Side-chain swaps in a nanobody against an aldolase

The target is an aldolase from Alphaproteobacteria: MADTFKEKGKGEEQKYNLSQELLFKANSRRNKLLGLWLSEQHFGLQGAAAQEYANELVMIDLDAPGIENVIEKIMLDVEKRACKLSEQLLREKIAELQKVAENQVKNEE

The starting nanobody, numbered sequentially along its chain: QVQLQESGGGLVQAGGSLRLSCAASGSIFSNTIMGWYRQAPGKQRELVAVIMTSSTLYADSVKGRFTISRDNAKNTVYLQMDSLRPEDTAVYYCNALGFSNSIEQYWGQGTQVTVSS

Co-folded model of the target and the binder:
Amino acid sequence: MADTFKEKGKGEEQKYNLSQELLFKANSRRNKLLGLWLSEQHFGLQGAAAQEYANELVMIDLDAPGIENVIEKIMLDVEKRACKLSEQLLREKIAELQKVAENQVKNEE
Amino acid sequence: QVQLQESGGGLVQAGGSLRLSCAASGSIFSNTIMGWYRQAPGKQRELVAVIMTSSTLYADSVKGRFTISRDNAKNTVYLQMDSLRPEDTAVYYCNALGFSNSIEQYWGQGTQVTVSS
């Protein structure tokens, strides 16, 4: 009974740690894809500038996990650049890219 | 693949300074985000500081006391830690996040920093 507790606890900790790593990779990939899409489709950024913007979105999510900080950053950039991108459309794209990113990370394993 | 080697940890009095180094070897990717995380006993690993090309980000608890920098020629990241406090005591881990065809995350083995009163 005691060994069963230890074995179950270890299994749950390993499963938890693995799912957290996959979530981190998927969220980072999603933010990278999102930044590249914004750069090309709305901001007119290309090459190194597009890569730098995308990486900035990844970096913001490292400090305070949660998509709301990323959305806040993007909506300020949209306003600054006078782009026609609604928050609703942004959220729909984020949901789409989340699925893409999760699939990509899963296949990299 | 990136291999990370930390150095510079040790024992220091409160108010003192330490400089951590992390040398990355192996394949080097442009647009890598590198940085430092720390883990105190019984606590979860937390971000300390990260750096990319020219941007930096610090945890609130270390702003103004710690400075991250990067020497791209040596592929080395430094963490200058000033005005150290006992609550800074932790194992400090170097981290690299690369964005090639996949997302790759690498961790060093960690270096102990102990700040005595």
């Amino acid at each position: 009974m005691a060994d069963t507790f230890k074995e179950k606890g270890k299994g749950e900790e390993q499963k938890y740690n693995l799912s957290q790593e996959l979530l981190f990779k998927a969220n980072s990939r999603r933010n990278k894809l999102l930044g590249l899409w914004l750069s090309e489709q709305h901001f007119g950024l290309q090459g190194a500038a597009a890569q730098e913007y995308a990486n900035e979105l990844v970096m913001i999510d490292l400090d305070a996990p949660g998509i709301e900080n990323v959305i806040e950053k993007i909506m300020l950039d949209v306003e600054k650049r006078a782009c026609k991108l609604s928050e609703q459309l942004l959220r729909e794209k984020i949901a789409e890219l989340q699925k893409v990113a999760e699939n990509q990370v899963k296949n990299e394993e | 693949q990136v291999q990370l080697q930390e150095s510079g940890g040790g024992l220091v009095q409160a108010g003192g300074s330490l400089r951590l180094s992390c040398a990355a070897s192996g394949s080097i990717f442009s647009n890598t985000i590198m940085g430092w995380y720390r883990q105190a006993p019984g606590k979860q690993r937390e971000l300390v500081a990260v750096i990319m090309t020219s941007s930096t980000l610090y945890a609130d608890s270390v702003k103004g006391r710690f400075t991250i920098s990067r020497d791209n020629a040596k592929n080395t990241v430094y963490l200058q830690m000033d005005s150290l406090r006992p609550e800074d005591t932790a194992v400090y881990y170097c981290n690299a996040l690369g964005f090639s065809n996949s997302i790759e995350q690498y961790w060093g083995q960690g270096t102990q920093v102990t700040v005595s009163s």

All structures here, and all gains, losses and ties in binding, are computational estimates rather than measurements.

Q: The binder's N31, in CDR1, makes a backbone hydrogen bond to target N55, and its M52, in CDR2, rests against target N55 and M59. Are N to S at position 31 and M to A at position 52 predicted to be tolerated without loss of affinity?

A: Yes, and predicted affinity even improves greatly. This becomes the incumbent, the best design so far and the base for further swaps. S31 has no stable contact, while A52 keeps methionine's partners, and binder T53 and S54 gain hydrogen bonds to target E52. The smaller residue may let CDR2 settle closer, though neither swap is tested alone.

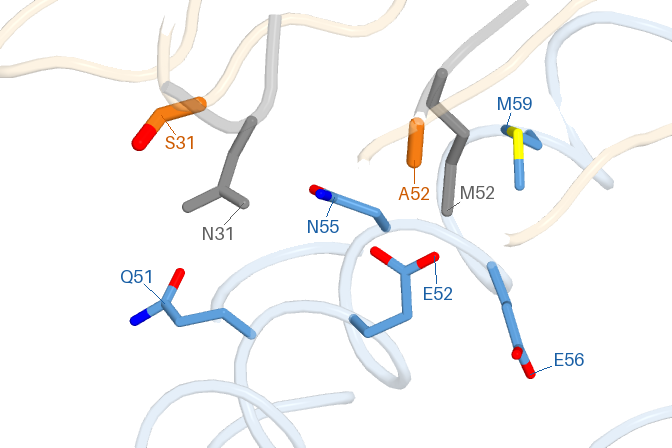
N to S at 31 and M to A at 52 near target Q51, E52, N55, E56 and M59, with old side chains gray, new ones orange and target residues blue. These views use one predicted model apiece and draw its polar contacts as dashes; the text goes by what most predictions agree on, which may be fewer bonds.

Q: The binder's L57, in CDR2, lies against target M59, I60 and D63. Does L to R at position 57 weaken predicted binding?

A: No, predicted binding is about unchanged, and the incumbent stays. Arginine keeps those contacts and adds a salt bridge to D63. Its long stem probably stands in for leucine, while an exposed charge pair gains little in water.

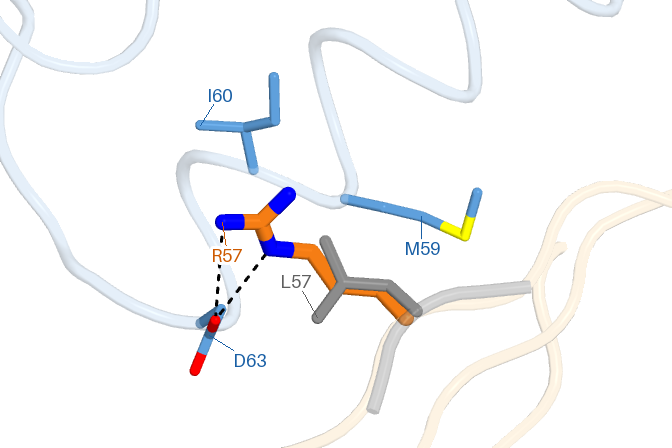
L to R at 57 beside target M59, I60 and D63.

Q: The binder's I33, in CDR1, touches target N55, V58 and M59, and its F99, in CDR3, touches target S28, K32 and V58. Assume I to L at position 33 and F to A at position 99. Is binding predicted to drop?

A: Yes, it is, so neither is kept. L33 retains its partners, but A99 makes only a backbone hydrogen bond to K32. Binder A52 loses its packing and binder S55 stops leaning on target E52, despite a new salt bridge from binder E104 to target K25. Lost cover on V58 or the altered shape at 33 could be responsible.

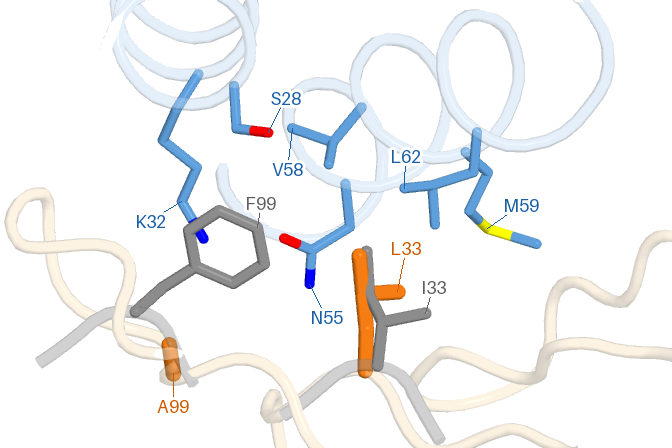
I to L at 33 and F to A at 99 among target S28, K32, N55, V58 and M59.

Q: The binder's I51, in CDR2, only grazes target M59. What change in predicted affinity follows from I to P at position 51?

A: Predicted affinity falls sharply, and the swap is dropped. The model cannot place this variant reliably. Proline lacks a backbone NH and probably disrupts the strand that supports CDR2.

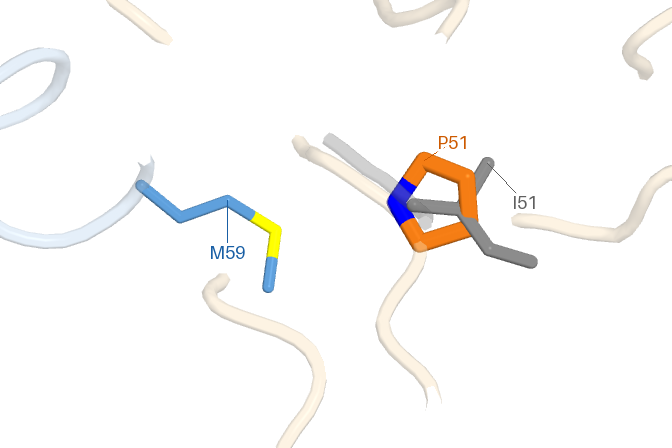
I to P at 51, overlaid on the earlier design's pose, near target M59.

Q: The binder's I33 sits against target N55, V58 and M59. Is I to Y at position 33 predicted to be tolerated?

A: No, much predicted affinity is lost, and isoleucine stays. No dependable binding pose emerges. A tyrosine ring is likely too large for this spot against the target helix.

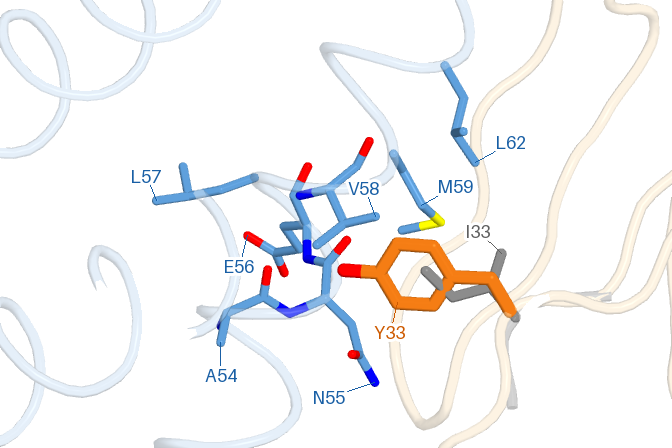
I to Y at 33, overlaid on the earlier design's pose, near target N55, V58, M59 and L62.

Q: In CDR2, the binder's S54 hydrogen-bonds to target E52 through backbone and side chain, and its L57 meets target M59, I60 and D63. Do S to P at position 54 and L to N at position 57 make a weaker binder in the model?

A: Yes, a far weaker one is predicted, and both are discarded. P54 merely touches E52, and binder T53 and S55 lose hydrogen bonds to it too. N57 reaches only D63, although binder S55 now meets M59. Both polar anchoring and nonpolar cover seem to suffer.

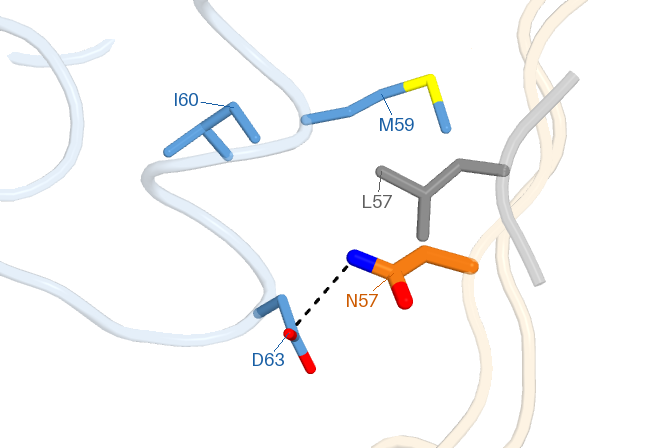
L to N at 57 beside target M59, I60 and D63.

Q: The binder's F99 contacts target S28, K32 and V58. Assume F to L at position 99. Is binding predicted to drop?

A: No, it is predicted to rise, and this is the new incumbent. L99 still covers V58, and both it and binder S100 form backbone hydrogen bonds to K32. Leucine plausibly lets the loop approach K32 while preserving nonpolar contact that the earlier alanine could not make.

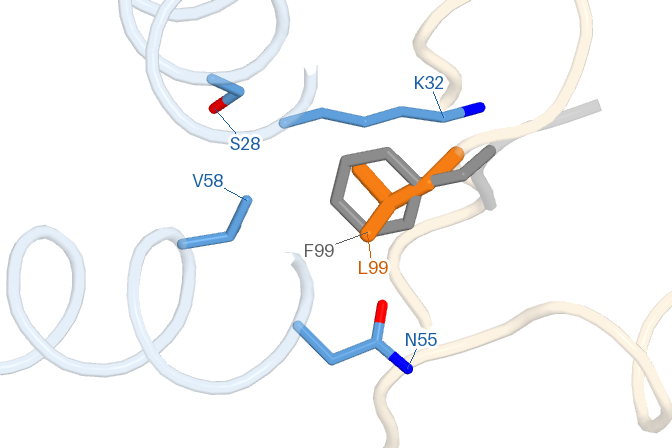
F to L at 99 among target S28, K32, N55 and V58.

Q: The binder's L57 touches target M59, I60 and D63, and its N101, in CDR3, has a backbone hydrogen bond to target R29. How does predicted affinity respond to L to R at position 57 with N to D at position 101?

A: Predicted affinity holds about steady, so the incumbent remains. R57 again adds a salt bridge to D63. D101 keeps the backbone bond but forms no salt bridge with R29, which may be why its charge brings no evident benefit.

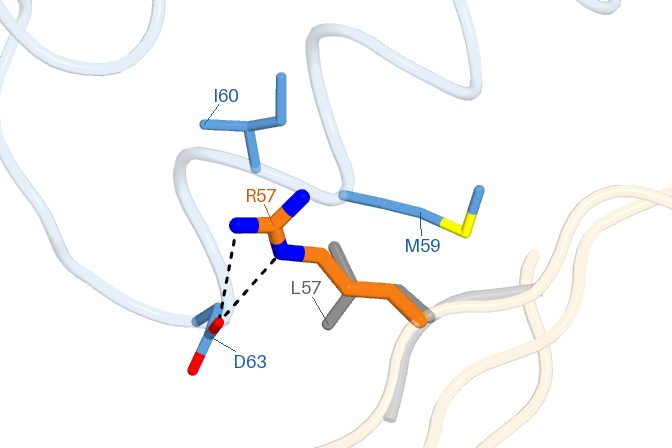
L to R at 57 with target M59, I60 and D63.

Q: The binder's L57 spans target M59, I60 and D63. Is L to W at position 57 tolerated without loss of predicted affinity?

A: No, the predicted loss is large, and leucine stays. W57 touches only D63, binder A52 leaves target N55, and binder T53 loses its hydrogen bonds to target E52. The rigid ring probably pushes CDR2 out of place, where flexible arginine could adapt.

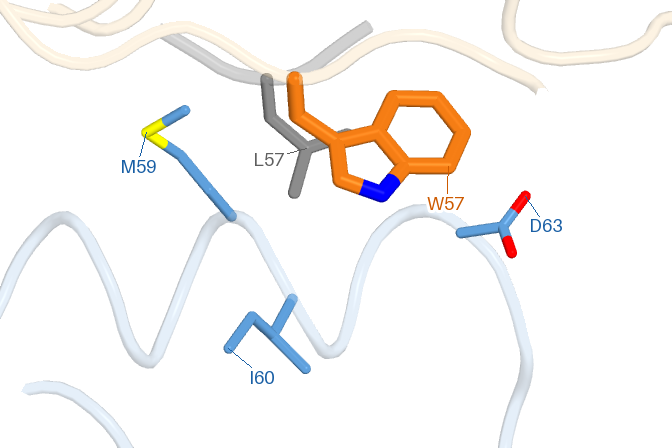
L to W at 57 beside target M59, I60 and D63.

Q: The binder's S55, in CDR2, nestles against and hydrogen-bonds to target E52 and E56. Its S100, in CDR3, bonds through the backbone to target K32. Do S to N at position 55 and S to D at position 100 weaken predicted binding?

A: Yes, binding is predicted to be weaker, and the pair is set aside. D100 keeps the backbone bond, but the new asparagine only touches target M59. Binder T53 also loses its bonds to E52, and binder A52 its contact with target N55. The damage clusters in CDR2, suggesting that serine's small hydroxyl suits the glutamates better.

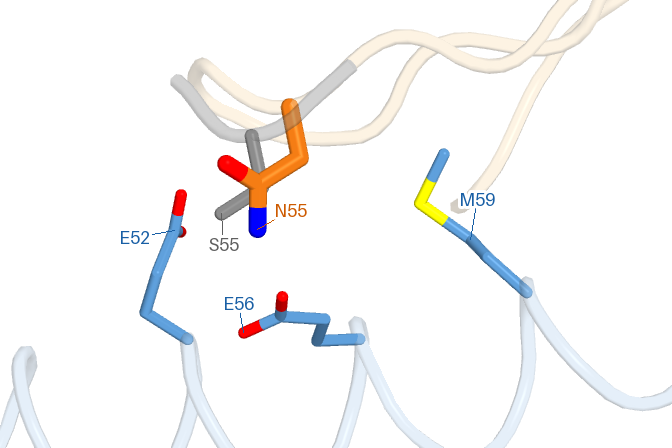
S to N at 55 near target E52, E56 and M59.

Q: The binder's A52 sits against target N55 and M59, while its S102, in CDR3, just brushes target R29 and E108. Assume A to F at position 52 and S to L at position 102. Is binding predicted to drop?

A: Yes, steeply, and neither is kept. The model finds no convincing pose. Crowding at the snug position 52 is the likelier cause, but the leucine cannot be cleared.

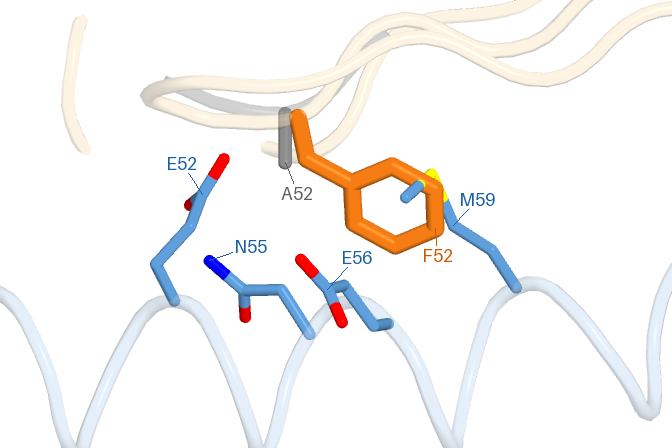
A to F at 52, overlaid on the earlier design's pose, near target E52, N55, E56 and M59.

Q: The binder's S31 has no lasting target contact, and its S100 makes a backbone hydrogen bond to target K32. Describe the change in predicted affinity from S to N at position 31 and S to D at position 100.

A: Predicted affinity rises, giving a new incumbent. The restored N31 hydrogen-bonds to target Q51 and N55 and rests against Q51, probably because its amide reaches farther than serine. D100 keeps the backbone bond, and its charge may suit the nearby lysine. The credit cannot be divided, though the return of N31 suggests that alanine drove the first round's gain.

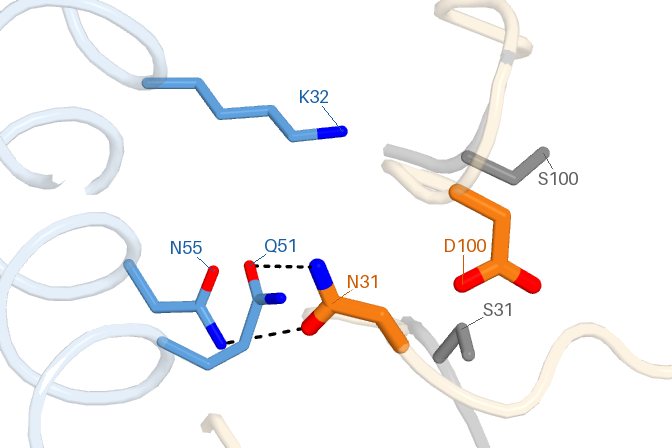
S to N at 31 and S to D at 100 with target K32, Q51 and N55.

Q: The binder's A52 touches target N55 and M59, and its N101 bonds through the backbone to target R29. Are A to G at position 52 and N to D at position 101 predicted to be tolerated?

A: No, predicted affinity is lost, and the incumbent holds. D101 retains its bond, but G52 only skims target E52 and M59. Since D101 appeared harmless earlier, the missing methyl group and a looser backbone at 52 are the likelier causes.

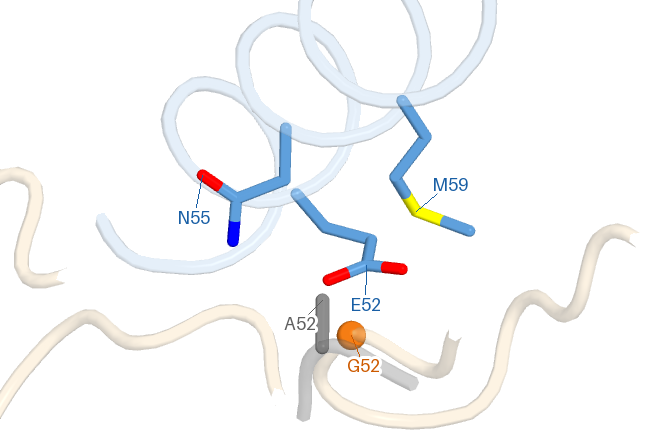
A to G at 52 near target E52, N55 and M59.

Q: In CDR2, the binder's T56 hardly reaches target M59, while its L57 lies on target M59, I60 and D63. Do T to L at position 56 and L to A at position 57 make a weaker predicted binder?

A: Yes, much weaker, so both are dropped. Each new residue only grazes M59, binder A52 loses M59, and binder S55 no longer leans on target E52. Alanine is probably too short to cover this patch, and leucine next door does not fill in.

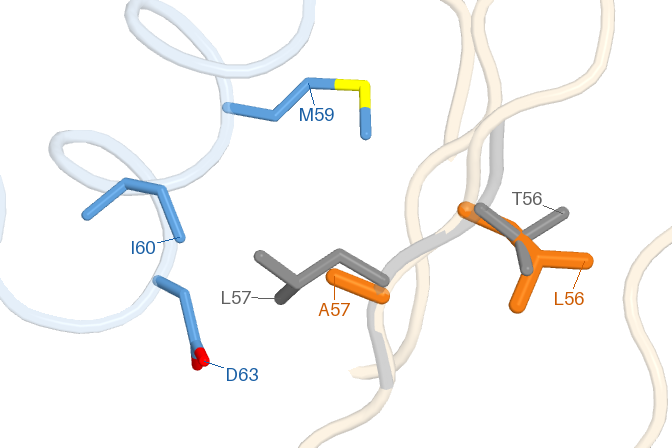
T to L at 56 and L to A at 57 beside target M59, I60 and D63.

Q: The binder's S102 makes only glancing contact with target R29 and E108. Assume S to A at position 102. Is binding predicted to drop?

A: No, it is predicted to stay about level, and the incumbent is retained. Alanine's contacts are just as faint, so the hydroxyl seems to contribute little.

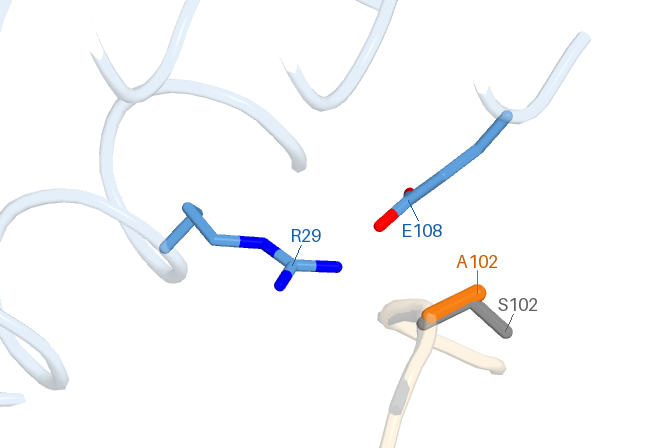
S to A at 102 near target R29 and E108.

Q: The binder's S102 remains on the fringe of target R29 and E108. What does S to P at position 102 do to predicted affinity?

A: Predicted affinity holds roughly steady, and serine stays. P102 and binder N101 now touch E108, and binder D100 forms a salt bridge with target K32, but the backbone bonds from D100 to K32 and N101 to R29 disappear. The loop appears to trade contacts of similar worth.

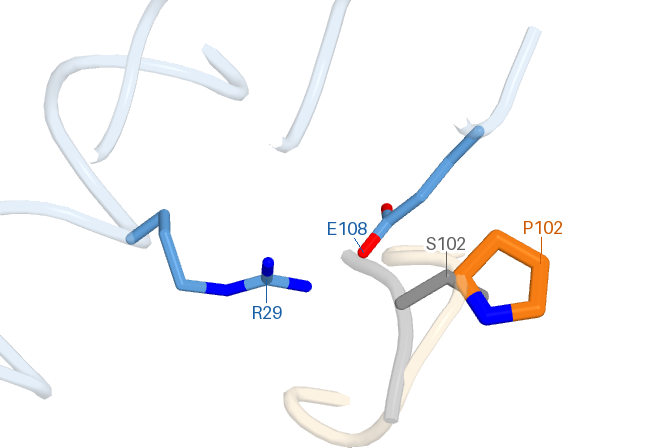
S to P at 102 near target R29 and E108.

Q: The binder's S54 uses backbone and side chain to hydrogen-bond to target E52. Is S to P at position 54, on its own, predicted to be tolerated?

A: No, predicted affinity falls, and the swap is rejected. Proline touches E52 but cannot donate a hydrogen bond, and binder T53 and S55 lose bonds to E52 as well. New contacts from binder I33 to target L62 and binder L99 to target N55 apparently do not compensate. The steeper fall in the earlier pairing suggests that N57 added harm.

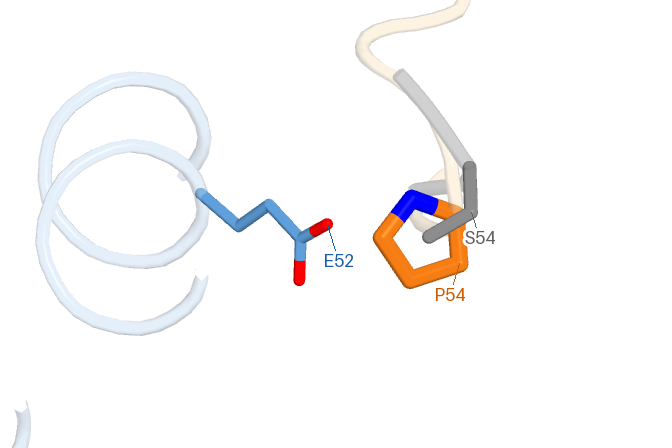
S to P at 54 beside target E52.

Q: The binder's S54 hydrogen-bonds to target E52, and its L57 contacts target M59, I60 and D63. Do S to T at position 54 and L to R at position 57 weaken predicted binding?

A: No, predicted binding is essentially unchanged, and the incumbent stands. Threonine preserves the bonds to E52, presumably because it offers the same hydroxyl and backbone NH. R57 again pairs with D63, while binder N31 loses its hydrogen bond to target Q51.

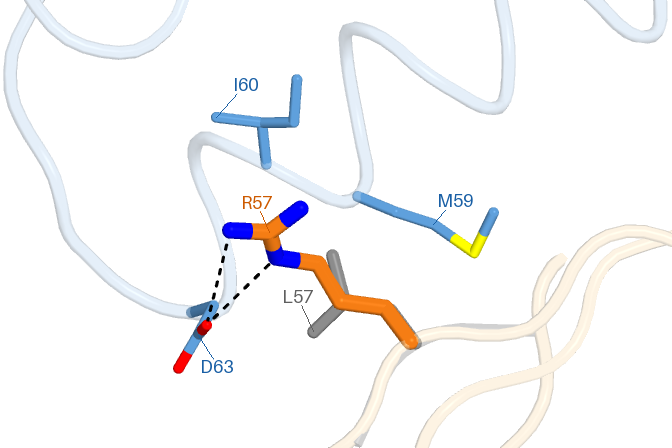
L to R at 57 near target M59, I60 and D63.

Q: The binder's A52 rests on target N55 and M59, and its D100 has a backbone hydrogen bond to target K32. Assume A to V at position 52 and D to N at position 100. Is binding predicted to drop?

A: Yes, it is, and neither is adopted. V52 keeps its partners, but N100 has no stable contact and binder T53 loses its bonds to target E52. Binder I33 trades target N55 for L62, and binder L99 picks up N55. Valine may wedge CDR2 outward, and losing the charge at 100 may also matter.

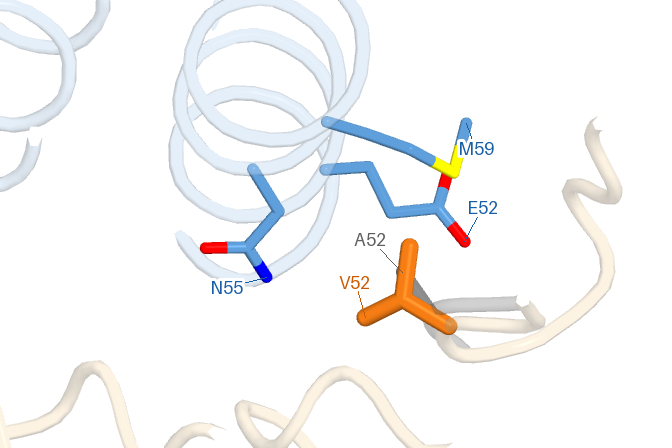
A to V at 52 near target E52, N55 and M59.

The best design overall is the incumbent from round 12, with a confidently modelled interface and far stronger predicted binding than the start. It carries M to A at position 52, F to L at position 99 and S to D at position 100: QVQLQESGGGLVQAGGSLRLSCAASGSIFSNTIMGWYRQAPGKQRELVAVIATSSTLYADSVKGRFTISRDNAKNTVYLQMDSLRPEDTAVYYCNALGLDNSIEQYWGQGTQVTVSS

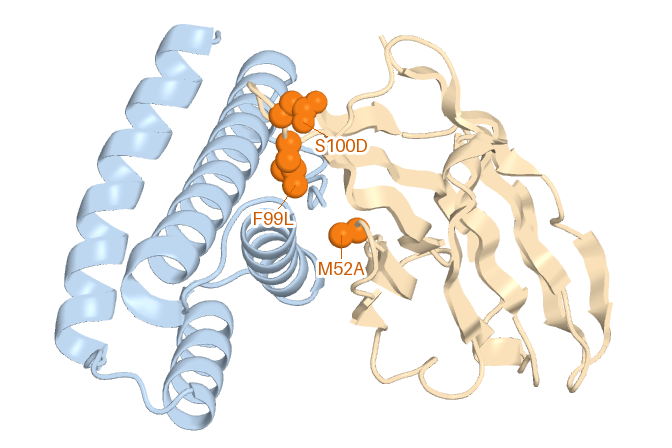
The final complex, with the target pale blue, the binder pale orange and the side chains that differ from the start as orange spheres.

For this target, the predictions favor a close-fitting CDR2. Alanine at binder position 52 fares best against target N55 and M59, and binder T53, S54 and S55 offer hydroxyls and backbone donors to target E52, with S55 also reaching E56. Threonine appears acceptable at 54. Binder N31 adds hydrogen bonds to target Q51 and N55.

The predictions also favor moderate aliphatic side chains around target V58, M59 and I60: isoleucine at binder position 33, leucine at 99, and leucine at 57, where arginine does about as well. In CDR3, the backbone of binder L99, D100 and N101 engages target K32 and R29, while position 102 accepts serine, alanine or proline. Binder L47, V50, L97, I103 and Q105 add packing from target F24 across to D63, but are never varied.

The predictions disfavor proline at binder positions 51 and 54, tyrosine at 33 and tryptophan at 57. With less certainty, since these come in paired swaps, they also disfavor glycine or bulk at 52, asparagine at 55, short side chains at 57 and alanine at 99. Added salt bridges bring no clear predicted gain, whereas designs that lose hydrogen bonds to target E52 consistently fare worse.